Substitutions in a Nanobody Designed Against a Cloacibacillus Cupin Protein

The starting design is a nanobody, a single antibody domain with three binding loops called CDR1, CDR2 and CDR3. Its target is a cupin domain-containing protein from Cloacibacillus, of which the sequence here may be just one domain. At the outset, the nanobody has no reliably modelled position on the target. All structures and binding effects below are computed, and experiments might show something different.

Target sequence: MRRPIIKNMFREEHFTAGDRCELAEVLHPMRTALPYDSYSLSHAYVEAGGRTLPHRLIKASETYVVLSGEAVIHIDGESVSLEAGSCAVVPPGAEQFIVNRGQKKLEFLCIVTPPWSAGDEEVFQAKA

Starting nanobody: EVQLVESGGGLVQAGGSLRLSCVASGITSKLYNMAWYRQPPGNERDWVATIRGGFPYYADSVKGRFTVSRDNAKNTLYLQMNSLEPEDTATYYCWDQIRDIWGQGTLVTVSS

Here is the predicted structure of the unmutated complex.
Amino acid sequence: MRRPIIKNMFREEHFTAGDRCELAEVLHPMRTALPYDSYSLSHAYVEAGGRTLPHRLIKASETYVVLSGEAVIHIDGESVSLEAGSCAVVPPGAEQFIVNRGQKKLEFLCIVTPPWSAGDEEVFQAKA
Amino acid sequence: EVQLVESGGGLVQAGGSLRLSCVASGITSKLYNMAWYRQPPGNERDWVATIRGGFPYYADSVKGRFTVSRDNAKNTLYLQMNSLEPEDTATYYCWDQIRDIWGQGTLVTVSS
Repeated sequence: MRRPIIKNMFREEHFTAGDRCELAEVLHPMRTALPYDSYSLSHAYVEAGGRTLPHRLIKASETYVVLSGEAVIHIDGESVSLEAGSCAVVPPGAEQFIVNRGQKKLEFLCIVTPPWSAGDEEVFQAKA
Repeated sequence: EVQLVESGGGLVQAGGSLRLSCVASGITSKLYNMAWYRQPPGNERDWVATIRGGFPYYADSVKGRFTVSRDNAKNTLYLQMNSLEPEDTATYYCWDQIRDIWGQGTLVTVSS
């Protein structure tokens, strides 16, 4: 019998990710017994006044889905304002970071195709 | 100050097993972006395995053979390596991505 996979992203433990957002890995084929190995899903937030570090995924695309708050996303030097409901697709290899421009926590989902992998991510540290 | 010290490397026959340890000093929080990398002789450093948010991730070349884990009480990251192959011969490094700190490495040699 096939059972649904049920997760509640608000009950997942968040941690500081390499790009310095607070993140929970909600669905990932290596973590959640997800039989579909074409994507991973994370929930992330950035506090008011904050931003992620510039980073890239070499082979994967990353789709941001803004749940609440106001943001500017930077993709290869282009900037685009995002609001709740906005979706932004970042192509493989593009340098990216997101800035919270609001007074409240910026919350968003990240859908990564193929699934996020530590070996695929390059984070550009702001300091040595 | 965070410092990472790897241990457990050595010479092992193909098909054998080895357990690497990485002792972290100065880390008091739960597991976050901690990883194992390896550098084969004459080659670039390659990603092996990561603990991210307490969950393990593996390179395709080691899936099913290697297991990464962390013991929070001992501030130690482990890499259990089973079914070792000569291609696993490398210096293995522990990495803390949040702090961008590397250990000194421990050599693993797998003989045929």

Residues are numbered sequentially along each chain, without an antibody numbering scheme. Each variant makes one substitution in the working design, meaning the best nanobody so far, and is compared with it.

1. What does Arg52Val, in the nanobody's CDR2, do to binding? Prediction: Binding is weaker. A long, positively charged side chain gives way to a short, branched, nonpolar one. Neither version settles into a dependable pose, so the loss cannot be traced to a particular contact. Arg52 stays.

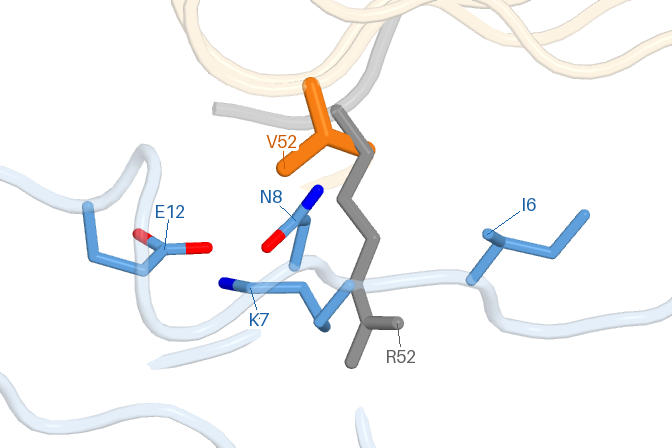
Arg52Val near target Ile6, Lys7, Asn8 and Glu12, with the old binder laid onto the new pose, the old side chain gray, the new one orange and target residues blue. These views use one predicted model apiece and draw its polar contacts as dashes; the text goes by what most predictions agree on, which may be fewer bonds.

2. How does Gln97Arg, in CDR3, affect the complex? Prediction: It destabilizes the complex. Arginine lengthens the side chain and adds a positive charge where there was a neutral amide. The nanobody's placement is uncertain both before and after, leaving the result without a structural explanation, and Gln97 is kept.

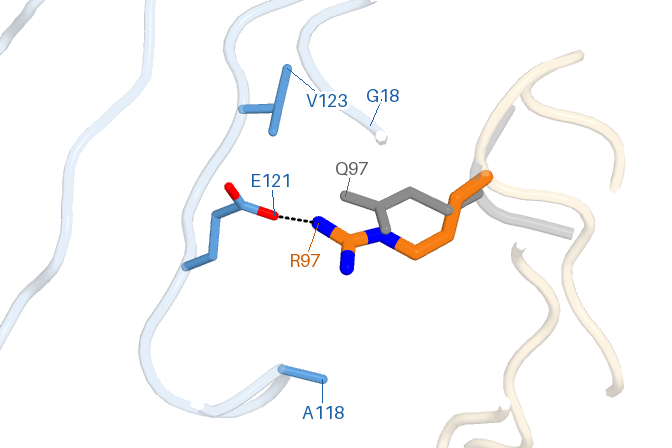
Gln97Arg with target Gly18, Ala118, Glu121 and Val123.

3. What follows from Lys30Ser in CDR1? Prediction: Binding is diminished. Serine remains polar but has neither the reach nor the charge of lysine. Without a trustworthy pose for either version, it is unclear which property matters. The working design retains Lys30.

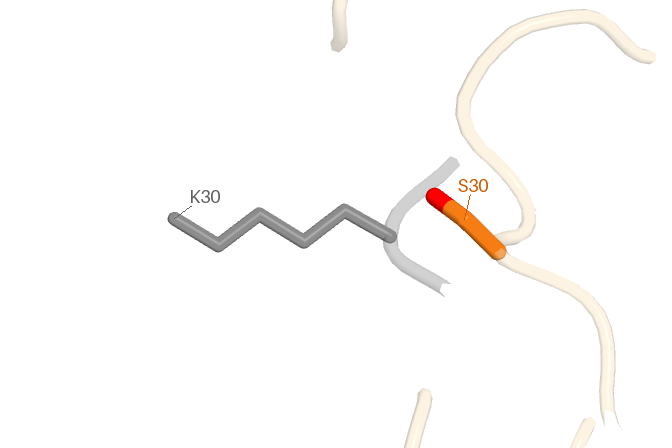
Lys30Ser, with the old binder laid onto the new pose and no target residue close enough to be drawn.

4. How does the nanobody respond to Tyr58Phe in CDR2? Prediction: Binding is about the same. The substitution removes a hydroxyl group and preserves the aromatic ring. The pose remains unresolved, and with nothing gained, the starting design continues as the working design.

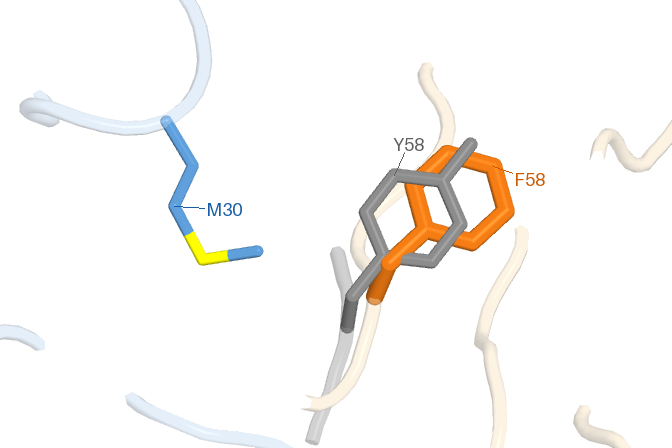
Tyr58Phe with target Met30.

5. What is the effect of Asn33Val in CDR1? Prediction: Binding is essentially unchanged. Valine rests against Ala17 on a target strand, whereas the asparagine version has no dependable pose. This small nonpolar contact is apparently too little to make a difference, and the substitution is not adopted.

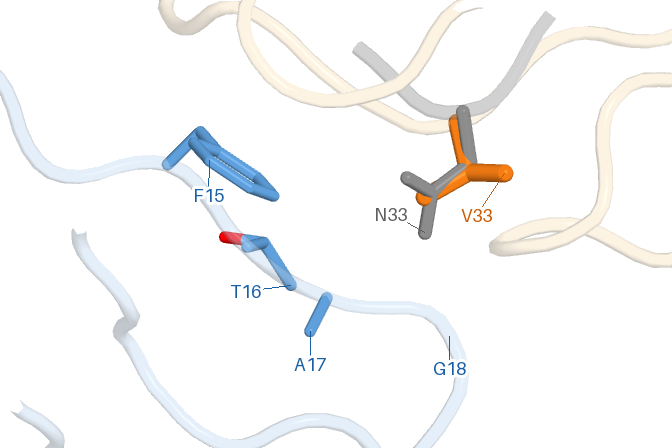
Asn33Val with target Phe15, Thr16, Ala17 and Gly18.

6. What happens with Asn33Arg at the same position? Prediction: Binding is much stronger. In place of an uncertain pose, there is now a defined set of contacts: Arg33 lies against target Ala17, hydrogen-bonds to its backbone and forms a salt bridge with target Glu121. Valine also touches Ala17 without benefit, so the gain probably comes from arginine's reach and polar tip, which let it engage two strand residues far apart in the target sequence. Arg33 enters the working design.

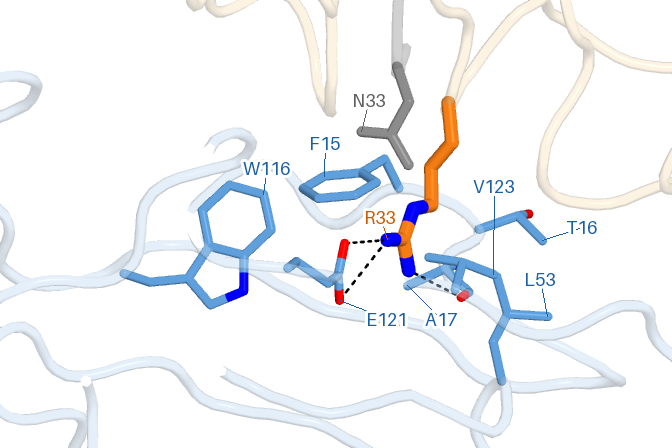
Asn33Arg with target Phe15, Thr16, Ala17, Leu53, Trp116, Glu121 and Val123.

7. What does Tyr32Phe do at the neighboring CDR1 position? Prediction: The complex is about as stable as before. Tyrosine lies against target Phe15 and Thr16, and phenylalanine keeps both contacts. The hydroxyl therefore seems to contribute little, and the working design stays as it is.

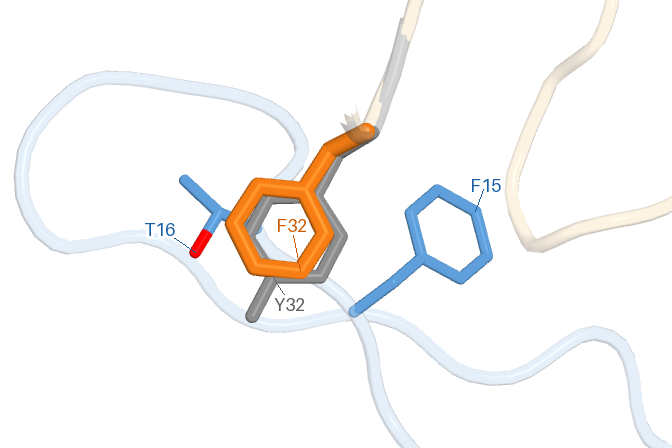
Tyr32Phe with target Phe15 and Thr16.

8. How does Tyr32Asn compare with the working design? Prediction: It boosts binding. The smaller, polar asparagine still touches target Phe15 but gives up Thr16. Elsewhere in CDR1, the nanobody's Lys30 gains a salt bridge with Glu13 in a target loop. Removing the ring may let CDR1 settle where this charge pair can form, which would also fit the lack of improvement with phenylalanine. Asn32 is carried forward alongside Arg33.

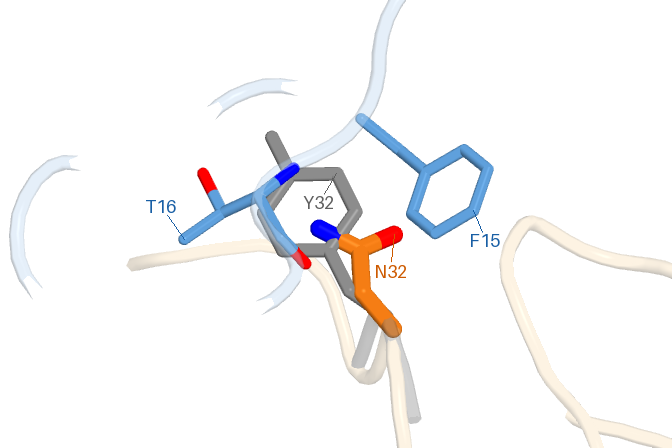
Tyr32Asn with target Phe15 and Thr16.

9. What comes of Gly53Ile in the nanobody's CDR2? Prediction: Binding is far weaker. Glycine only grazes target Phe15, and with isoleucine the nanobody no longer has a reliable pose. Glycine takes up minimal room and allows backbone angles that other residues disfavor, so the loop may depend on either property. Gly53 remains.

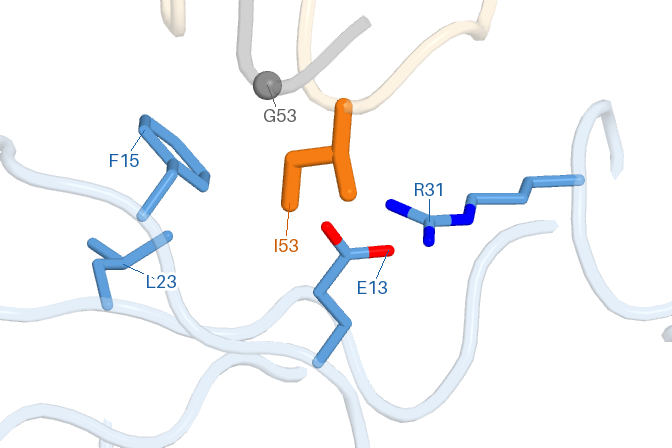
Gly53Ile with target Glu13, Phe15, Leu23 and Arg31.

10. How does Tyr57Ser, further along CDR2, change binding? Prediction: It greatly diminishes binding. The tyrosine covers target Trp116, Ser117 and Ala118, where a loop runs into a helix. With serine, the docking becomes uncertain. A side chain this small probably cannot replace the broad surface that the ring presents to the patch, and the variant is dropped.

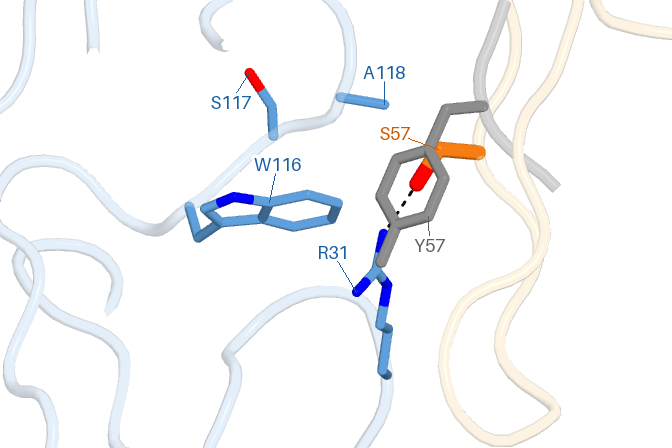
Tyr57Ser with target Arg31, Trp116, Ser117 and Ala118.

11. What results from Gln97Ile in CDR3? Prediction: Binding stays roughly level. In the working design, Gln97 makes a backbone hydrogen bond with target Gln125. Isoleucine instead packs against target Val123, while the nanobody's Arg33 loses a contact with target Leu53. The new nonpolar contact may simply offset what is lost, and Gln97 is retained.

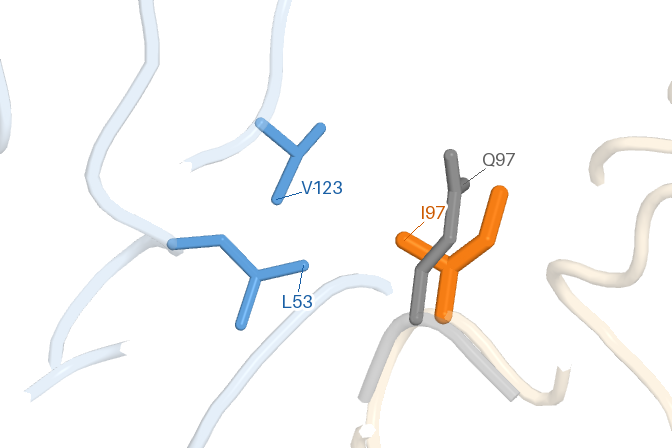
Gln97Ile with target Leu53 and Val123.

12. What does Thr50Ile, in CDR2, mean for the complex? Prediction: The complex is destabilized. Threonine sits against target Ala118, but the larger isoleucine holds no consistent contact with the target. The nanobody also loses the Lys30 salt bridge to Glu13, the Arg33 hydrogen bond to Ala17 and the Tyr57 contact with Ser117. Its Tyr57 gains a hydrogen bond to target Arg31, but its Arg52 comes close to that same positive residue, where repulsion is expected. These scattered changes suggest that the whole nanobody shifts, so Thr50 stays.

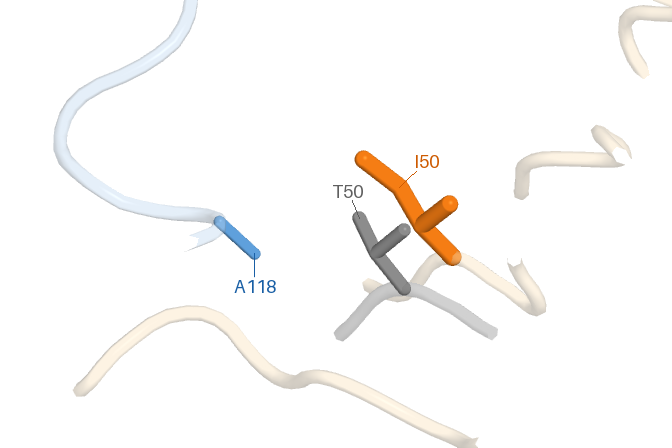
Thr50Ile with target Ala118.

13. How does the nanobody fare with Gly53Glu in CDR2? Prediction: Binding drops sharply. Glutamate packs against target Phe15, which glycine only brushes, but it also puts a negative charge near target Glu13. Repulsion may add to the cost, although the similarly large loss with uncharged isoleucine suggests that charge is not the whole explanation. The working design keeps its glycine.

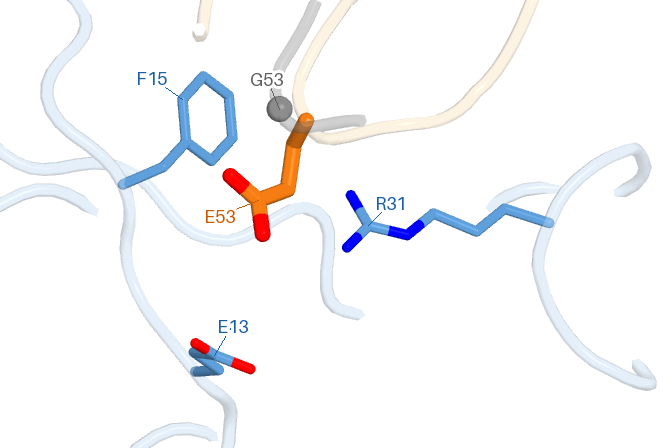
Gly53Glu with target Glu13, Phe15 and Arg31.

14. What about Gly53Arg, which places the opposite charge there? Prediction: Binding is again much weaker. Arginine forms a salt bridge with target Glu13 and lies against Phe15. Meanwhile, the nanobody's Tyr57 loses target Ser117 and picks up packing and a hydrogen bond with target Arg31. The attractive new contacts do not account for the loss. Since nonpolar, negative and positive replacements all do badly, the likeliest reading is that CDR2 needs glycine's small size or backbone freedom. Gly53 stays.

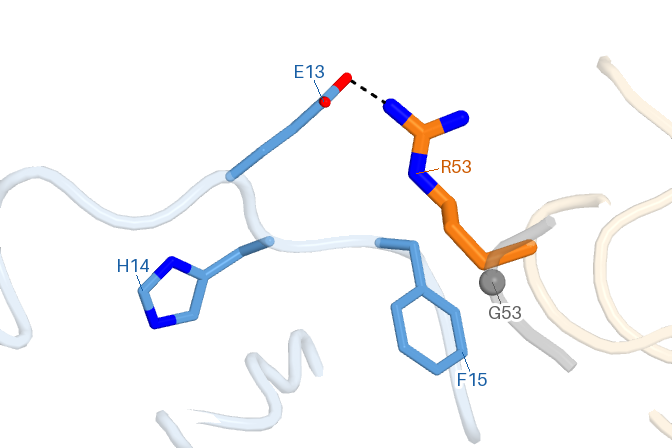
Gly53Arg with target Glu13, His14 and Phe15.

15. What is the consequence of Ile98Tyr in CDR3? Prediction: The complex is strongly destabilized. Isoleucine fits against target Thr16 and Ala17, on the strand that the nanobody's Arg33 also engages. With tyrosine, no dependable pose is left. The longer, rigid ring may not fit a site that suits a compact nonpolar side chain, and Ile98 is kept.

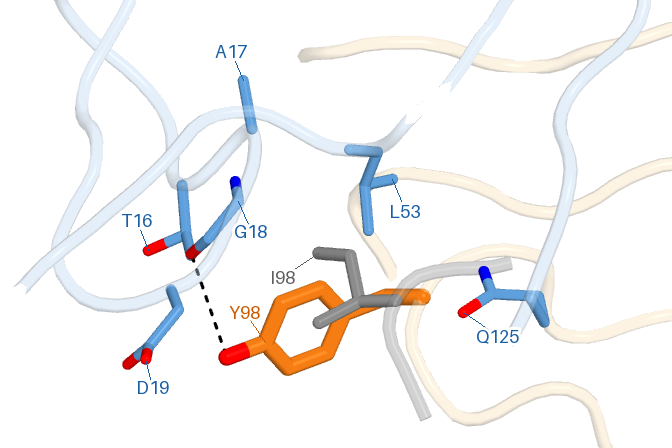
Ile98Tyr with target Thr16, Ala17, Gly18, Asp19, Leu53 and Gln125.

16. How does Tyr57Trp, in CDR2, affect binding? Prediction: Binding is stronger. Tryptophan preserves tyrosine's contacts with target Trp116, Ser117 and Ala118, and extends to His28 and Met30 in another target loop. Its double ring appears broad enough to span both patches. Together with the serine result, this suggests that the site rewards a large aromatic surface. Trp57 joins the working design.

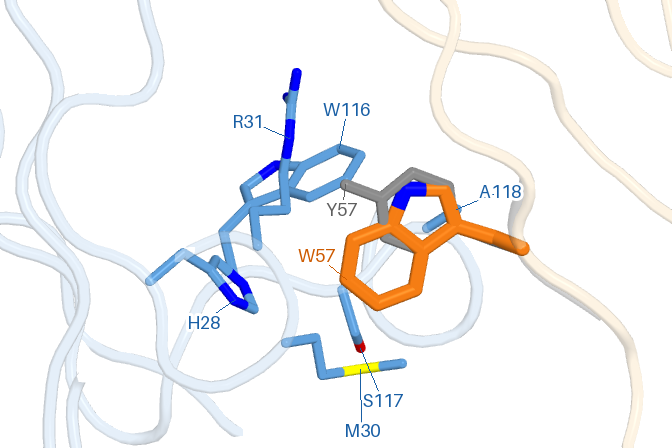
Tyr57Trp with target His28, Met30, Arg31, Trp116, Ser117 and Ala118.

The best design overall carries Tyr32Asn, Asn33Arg and Tyr57Trp. Its predicted binding is much stronger than that of the starting design, and its interface is modelled with confidence.

Final nanobody: EVQLVESGGGLVQAGGSLRLSCVASGITSKLNRMAWYRQPPGNERDWVATIRGGFPWYADSVKGRFTVSRDNAKNTLYLQMNSLEPEDTATYYCWDQIRDIWGQGTLVTVSS

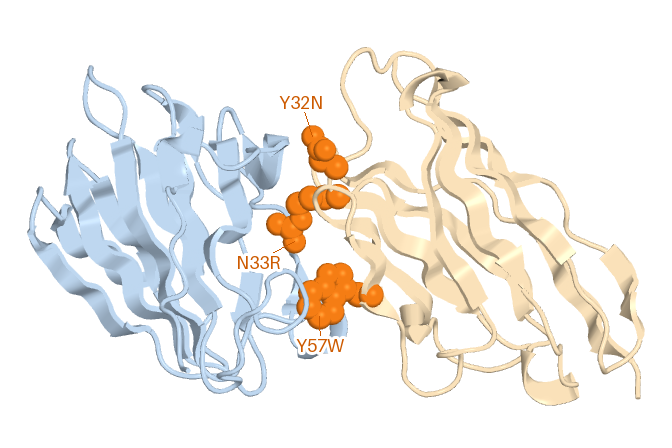
The whole final complex, with the target pale blue, the nanobody pale orange and the side chains that differ from the start shown as orange spheres.

For this target, the predictions favor a long, positive side chain at nanobody position 33, where arginine links the target's Ala17 backbone to Glu121 and also touches Leu53. They favor a broad aromatic at 57, with tryptophan the best of those tried for covering target His28, Met30 and Trp116 through Ala118. At 32, the smaller, polar asparagine is preferred to an aromatic ring beside target Phe15. Ile98 supplies compact nonpolar packing against target Thr16 and Ala17, Thr50 makes a small contact with target Ala118, and position 53 is best left as glycine.

The predictions also favor keeping the positive charges of the nanobody's Lys30 and Arg52. In the final model they pair with target Glu13 and Glu25 respectively, and Arg52 also lies against target Phe15 and Trp116, though both positions were varied only before a reliable pose emerged. Position 97, beside target Gln125, accepts glutamine or isoleucine about equally. The remaining contacts come from nanobody residues that were never varied: framework Trp47 on Ala118 and Gly119, Phe55 on Met30 and Arg31, Trp95 on Val123, and Asp100 on Gln125.

The changes that the predictions most disfavor are replacing Gly53, shrinking position 57 to serine and putting tyrosine at 98. Isoleucine at 50 is also best avoided, as are valine at 52, serine at 30 and arginine at 97, judging from the starting design. A new salt bridge or extra packing is not enough by itself: the predictions favor side chains that add contacts while leaving the main anchors of the interface in place.